Changing a helical minibinder against a sulfur carrier protein

The surface this binder covers is a patch of mostly hydrophobic strand residues, bordered by charged loops and the C-terminal tail. It belongs to the molybdopterin synthase sulfur carrier subunit from the Bacteroidota/Chlorobiota group. All structures and binding outcomes here are computer predictions, not measurements.

Target sequence: MNISVLFFGQIADIAGNDNLDISNVDTSNELKSRLCELYPALKEITYSVAVNKEIVQTNTALKDGDTVALLPPFSGG

Starting binder, 77 residues: MSAAERKERVKTFIRMHKRREAELRRRLRAAERSGSSEARKVRRKVEMTEELISIYQRAYKRLDREDKRERAAAANQ

Backbone model:
Amino acid sequence: MNISVLFFGQIADIAGNDNLDISNVDTSNELKSRLCELYPALKEITYSVAVNKEIVQTNTALKDGDTVALLPPFSGG
Amino acid sequence: MSAAERKERVKTFIRMHKRREAELRRRLRAAERSGSSEARKVRRKVEMTEELISIYQRAYKRLDREDKRERAAAANQ
């Protein structure tokens, strides 16, 4: 299972890139854990997560080919 | 925070990123005239900015529908 991750704003600065392909994650929480292993500084910041262009606020199942974006905090909801 | 307030914040973010996109597109035209490898990097930044705008636009549409429901509910009280 392959997930395309996009990084925006401060997160892209931390990662040193605007994207990453990651595999073997089944949920957004698992993806976040894997990203914190790769980029420990993500533990220190707040960000919003979008799955296939839809901002999500809870742990969300992922499927092969999903795009997950990490973006500046979205406090509207 | 109400849906109306959240909607206005998202609209501000969209406006800000559209201005950023316009700036990047001007830089892209300049890089293309020079034939430099920088053109690819700038084009990637345009693509990433468009993706972010798309995410915010979907959020705006959801909040607009929510705002209308909240206004209708208030009018019936």

The binder's second helix lies across the target's Leu6, Phe8, Ala50, Ile55 and Leu71, and passes its charged Asp18, Lys53 and Glu54. The first helix meets the target's tail at Phe74, Ser75 and Gly76. Each variant changes one binder residue and is compared with the parent, meaning the best design so far.

Problem. Does changing Arg58 to Asn, in the second helix, improve predicted binding?

Solution. Yes, a large improvement. Arginine packs against the target's Lys53 and forms a salt bridge with its Glu54. Asparagine instead lies against Glu54 and hydrogen bonds to it and to the backbone of Lys53. Nearby, the binder's Ser54 loses its hydrogen bond to Lys53, while the binder's Glu51 gains packing there. A short, neutral amide seems to fit this loop better than a long, positive side chain. This variant becomes the parent.

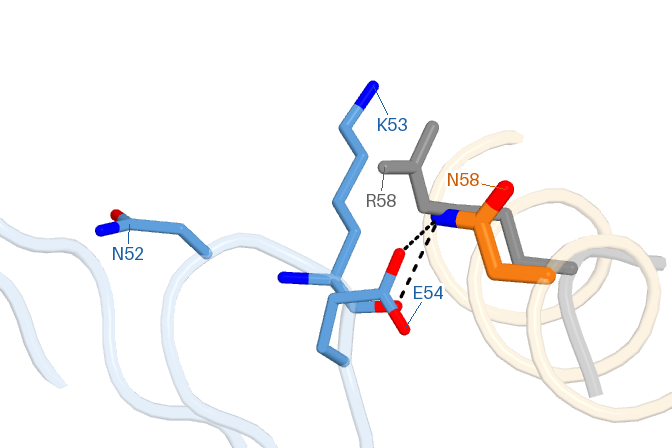
Arg58 to Asn, with the old side chain gray, the new one orange, and the target's Asn52, Lys53 and Glu54 blue. These views use one predicted model apiece and draw its polar contacts as dashes; the text goes by what most predictions agree on, which may be fewer bonds.

Problem. Rate Ile55 to Glu, in the second helix, for its predicted effect on binding.

Solution. Very harmful, most likely. The binder's isoleucine nestles among the target's Ala50, Lys53 and Ile55. With glutamate, the model finds no reliable placement for the binder, so new contacts cannot be described. Burying a charge in this largely nonpolar spot is probably costly. The parent stays.

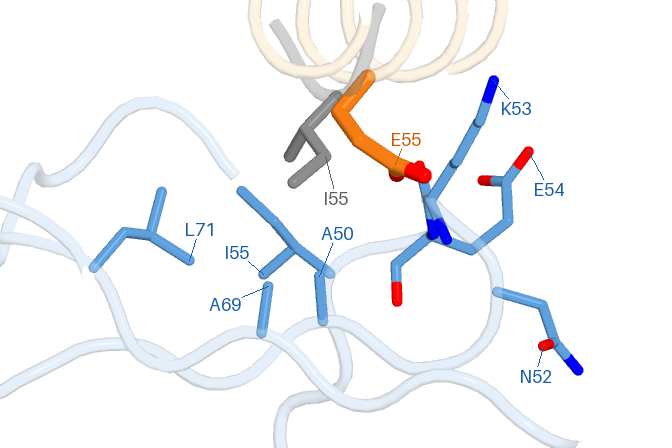
Ile55 to Glu, overlaid on the earlier design's pose, with target residues including Ala50, Lys53, Ile55 and Leu71.

Problem. Classify the effect of Arg6 to Ala, in the first helix, on predicted affinity: enhancing, neutral or detrimental?

Solution. Neutral. Arginine rests on the target's terminal Gly76, whereas alanine makes no lasting contact. A touch at the very end of the chain apparently adds little. The parent keeps Arg6.

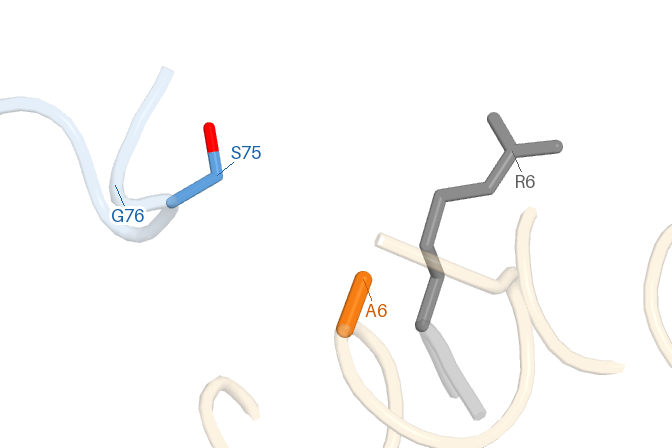
Arg6 to Ala, beside the target's Ser75 and Gly76.

Problem. Would a variant changing Glu51 to Asp, in the second helix, be preferred over the parent?

Solution. No, the parent is predicted to bind far better. Glutamate packs against the target's Leu6, Phe8 and Lys53, and forms a salt bridge with that lysine. Aspartate has the same charge but is one carbon shorter, and only grazes these residues. Reach appears to matter here, and the change is dropped.

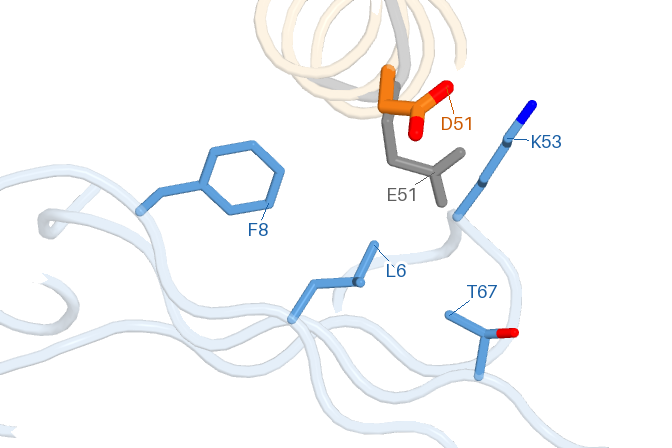
Glu51 to Asp, with the target's Leu6, Phe8, Lys53 and Thr67.

Problem. Does changing Glu51 to Phe improve predicted binding?

Solution. Yes, an improvement. Phenylalanine gives up the salt bridge but retains the packing on the target's Leu6, Phe8 and Lys53, and extends it to Thr67. Taken with the aspartate result, this suggests that covering the nonpolar surface matters more than carrying a negative charge. Phe51 joins Asn58 in the new parent.

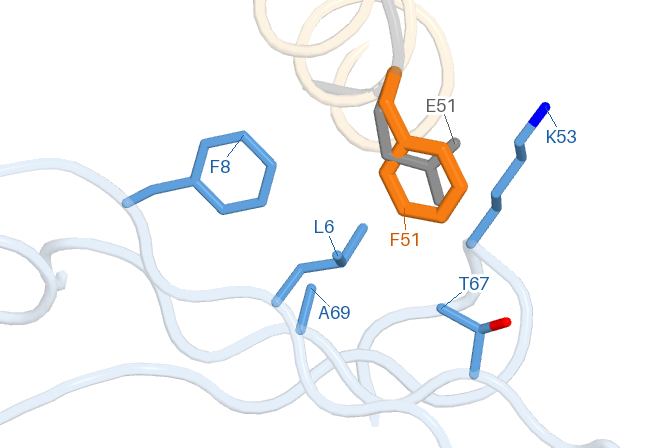
Glu51 to Phe, with the target's Leu6, Phe8, Lys53, Thr67 and Ala69.

Problem. Rate Glu50 to Ile, in the second helix, for its predicted effect on binding.

Solution. Neutral, most likely. Neither side chain stays in touch with the target. Neighbouring positions on a helix point about a hundred degrees apart, so a hydrophobic residue can help at 51 and find no partner at 50. The parent is unchanged.

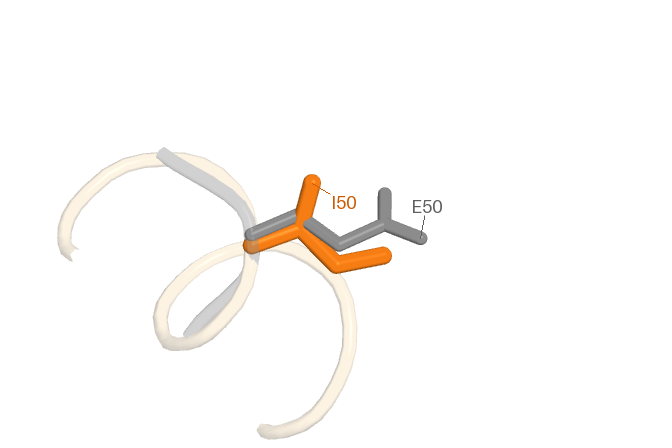
Glu50 to Ile, with no target residue near enough to draw.

Problem. Classify the effect of Glu66 to Leu, farther along the second helix, on predicted affinity.

Solution. Neutral. The position is off the interface with either residue, so trading a charge for a nonpolar group offers the target nothing new. Glu66 remains.

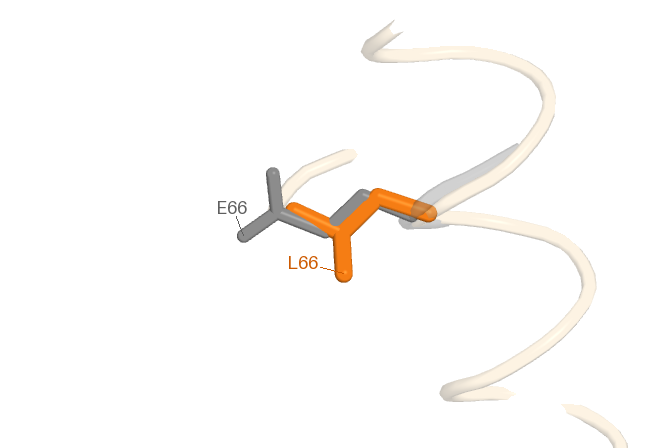
Glu66 to Leu, too far from the target for any of its residues to appear.

Problem. Would a variant changing the binder's Ile55 to Leu be preferred over the parent?

Solution. No, the parent has much stronger predicted binding. Leucine still meets the target's Ala50, Lys53 and Ile55, and also reaches its Leu71. However, the binder's Leu52 and Tyr56 both lose their hold on Leu71. Leucine branches farther from the backbone than isoleucine, and may crowd its neighbours away. Since glutamate also fares badly, this site seems to demand both nonpolar character and a particular shape. Isoleucine stays.

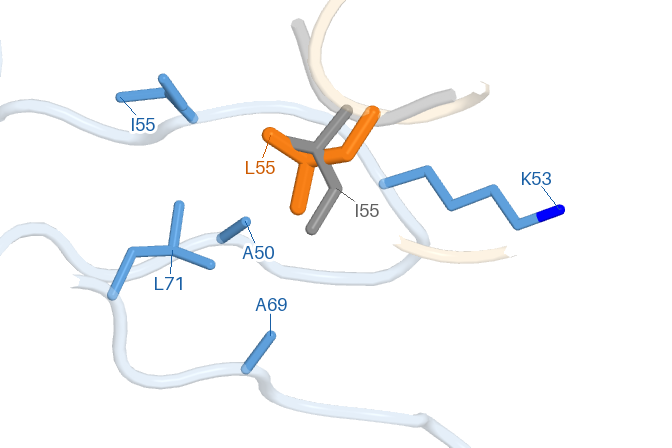
Ile55 to Leu, with the target's Ala50, Lys53, Ile55, Ala69 and Leu71.

Problem. Does changing Thr49 to Val, in the second helix, improve predicted binding?

Solution. No, it is about the same. Valine replaces a hydroxyl with a methyl group of similar size, and neither residue makes a persistent contact with the target. The parent keeps Thr49.

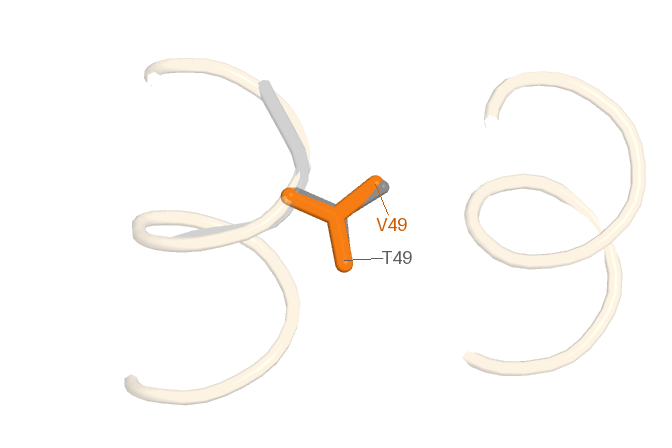
Thr49 to Val, with no target residue in range.

Problem. Rate Arg44 to Glu, in the second helix, for its predicted effect on binding.

Solution. Very harmful, most likely. Arginine forms a salt bridge with the target's Asp18, while glutamate finds no stable partner. The binder shifts on the target, and its Phe51 comes off the target's Phe8. The reversed charge plausibly turns attraction to Asp18 into repulsion. The change is discarded.

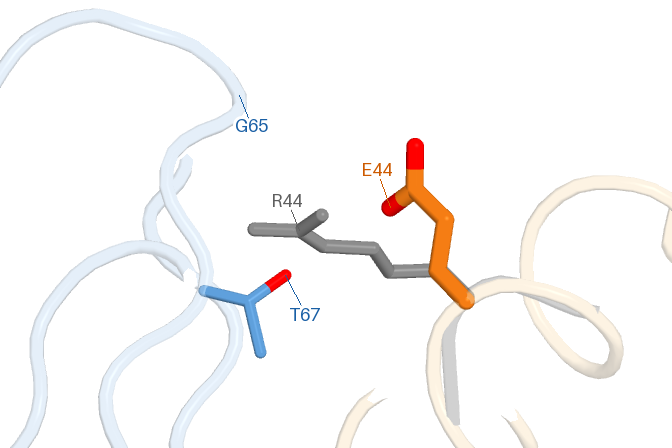
Arg44 to Glu, with the old binder overlaid on the new pose and the target's Gly65 and Thr67 drawn.

Problem. Classify the effect of Phe13 to Leu, in the first helix, on predicted affinity.

Solution. Enhancing. Both side chains pack against the target's Phe74, and in the variant the binder's Arg9 gains packing on the target's Ser75. The smaller leucine may let the helix settle more comfortably against the tail, though the contacts alone do not establish this. Leu13 is carried forward with Phe51 and Asn58.

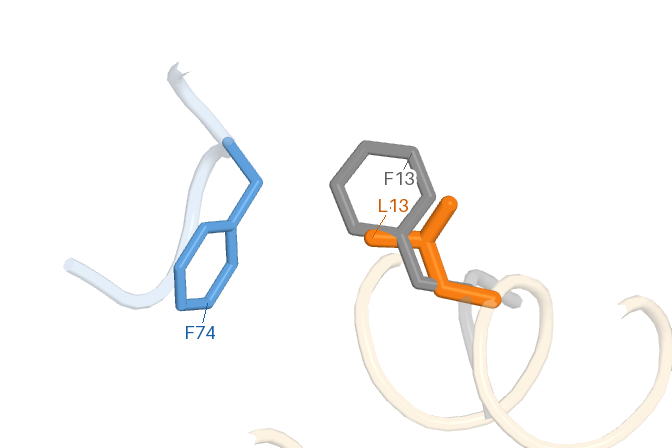
Phe13 to Leu, beside the target's Phe74.

Problem. Would a variant changing Leu52 to Glu, in the second helix, be preferred over the parent?

Solution. No, neither is predicted to bind better. Glutamate packs on the target's Phe8 and Leu71 just as leucine does, and the binder's Ile55 gains contact with Leu71. A charge beside such nonpolar residues might seem costly, but perhaps the carbon stem does the packing while the tip stays in water. Leu52 is retained.

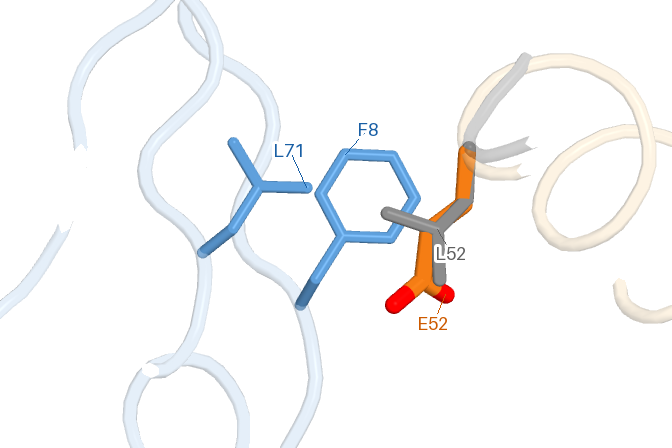
Leu52 to Glu, with the target's Phe8 and Leu71.

Problem. Does changing Asp67 to Glu, in the second helix, improve predicted binding?

Solution. No, it is neither better nor worse. The side chain grows by one carbon and keeps its charge, but does not engage the target at either length. The parent stands.

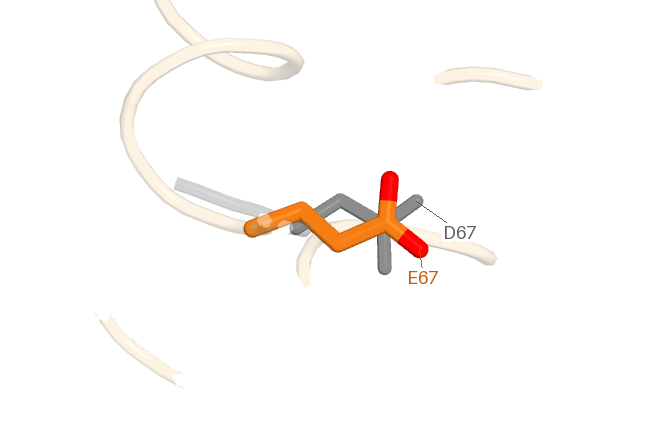
Asp67 to Glu, with no target residue close enough to show.

Problem. Rate Arg44 to Leu for its predicted effect on binding.

Solution. Harmful, most likely. The salt bridge to the target's Asp18 disappears, and leucine merely brushes its Asn19. Again the binder's Phe51 loses contact with the target's Phe8. The setback is smaller than with glutamate, which fits the idea that removing the attraction hurts and reversing it hurts more. Arg44 stays.

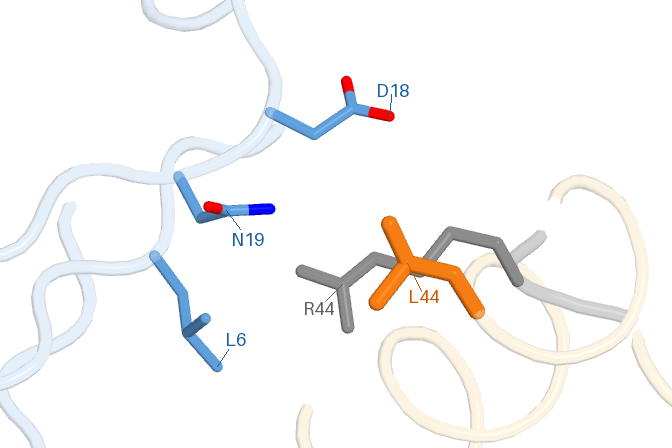
Arg44 to Leu, with the target's Leu6, Asp18 and Asn19.

Problem. Classify the effect of Leu52 to Val on predicted affinity.

Solution. Neutral. The shorter valine still touches the target's Phe8 but no longer its Leu71, which the binder's Ile55 now contacts. That may compensate for the loss. With glutamate also tolerated, position 52 looks forgiving despite lying in the interface. The parent keeps leucine.

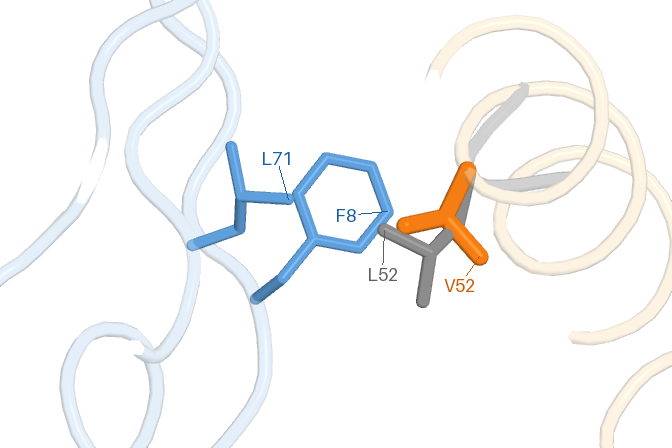
Leu52 to Val, with the target's Phe8 and Leu71.

Problem. Would a variant changing Arg9 to Val, in the first helix, be preferred over the parent?

Solution. No, their predicted binding is about equal. Both residues lie against the target's Ser75, so this contact seems to need neither arginine's length nor its charge. Arg9 remains.

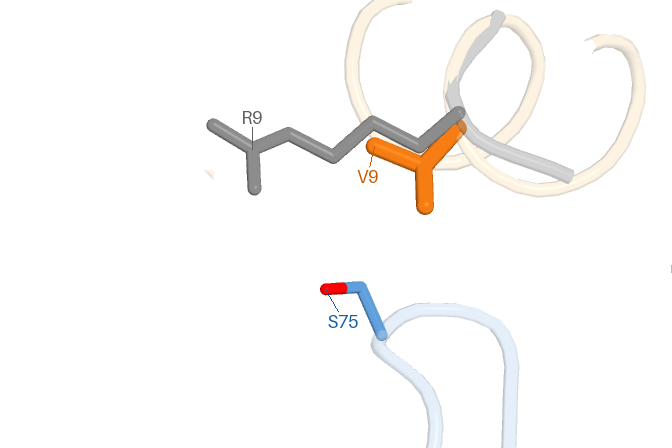
Arg9 to Val, beside the target's Ser75.

Problem. Does changing Met48 to Ile, in the second helix, improve predicted binding?

Solution. No, a large regression. Methionine spans the target's Leu6, Phe8 and Asp18, while isoleucine misses Leu6. The losses spread: the binder's Arg44 gives up its salt bridge to Asp18, its Phe51 leaves Phe8, and its Arg9 leaves Ser75. A side chain that branches next to the backbone probably cannot follow the surface as flexible methionine does, and unsettles the fit. The change is not kept.

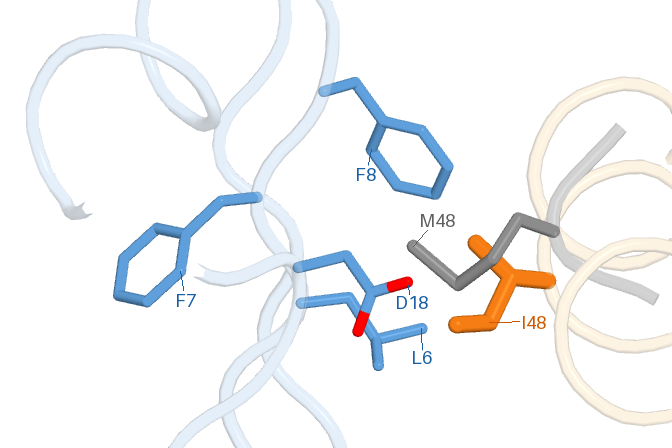
Met48 to Ile, with the target's Leu6, Phe7, Phe8 and Asp18.

The best design overall combines Arg58 to Asn, Glu51 to Phe and Phe13 to Leu. It is predicted to bind far better than the starting design, and its interface is modelled with confidence.

Best binder sequence: MSAAERKERVKTLIRMHKRREAELRRRLRAAERSGSSEARKVRRKVEMTEFLISIYQNAYKRLDREDKRERAAAANQ

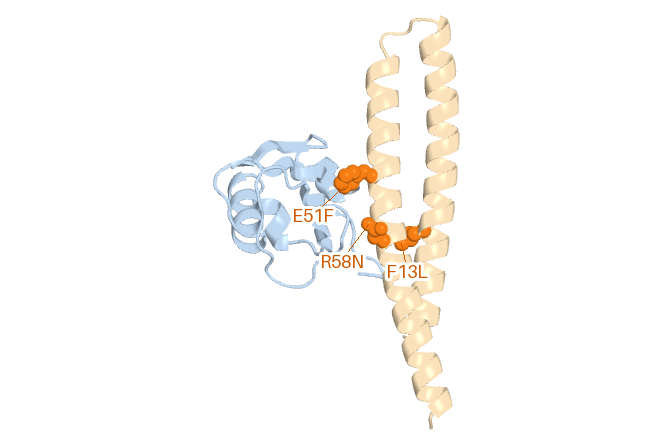
The whole final complex, with the target pale blue, the binder pale orange, and side chains that differ from the start as orange spheres.

Against this target, the predictions favor a well-fitted nonpolar stripe along the binder's second helix. Position 48 prefers flexible methionine and position 51 a large side chain such as phenylalanine, both covering the target's Leu6 and Phe8. Position 55 prefers isoleucine, set among the target's Ala50, Lys53 and Ile55.

At the ends of that stripe, the predictions favor polar partners: arginine at 44 for the target's Asp18, and asparagine at 58 for its Lys53 backbone and Glu54. The binder's Arg62 also pairs with Glu54 in the best design, though it is untested. Against the target's Phe74, leucine at 13 is favored over phenylalanine, alongside the binder's untested Val10, Tyr56 and Ala59.

The predictions argue against removing or reversing the positive charge at 44, shortening 51 to aspartate, putting a charge at 55, or assuming that similar hydrophobic residues are interchangeable at 48 and 55. Binder positions 6, 9 and 52 tolerate the changes tried, and those at 49, 50, 66 and 67, which lack steady contact with the target, bring no predicted gain.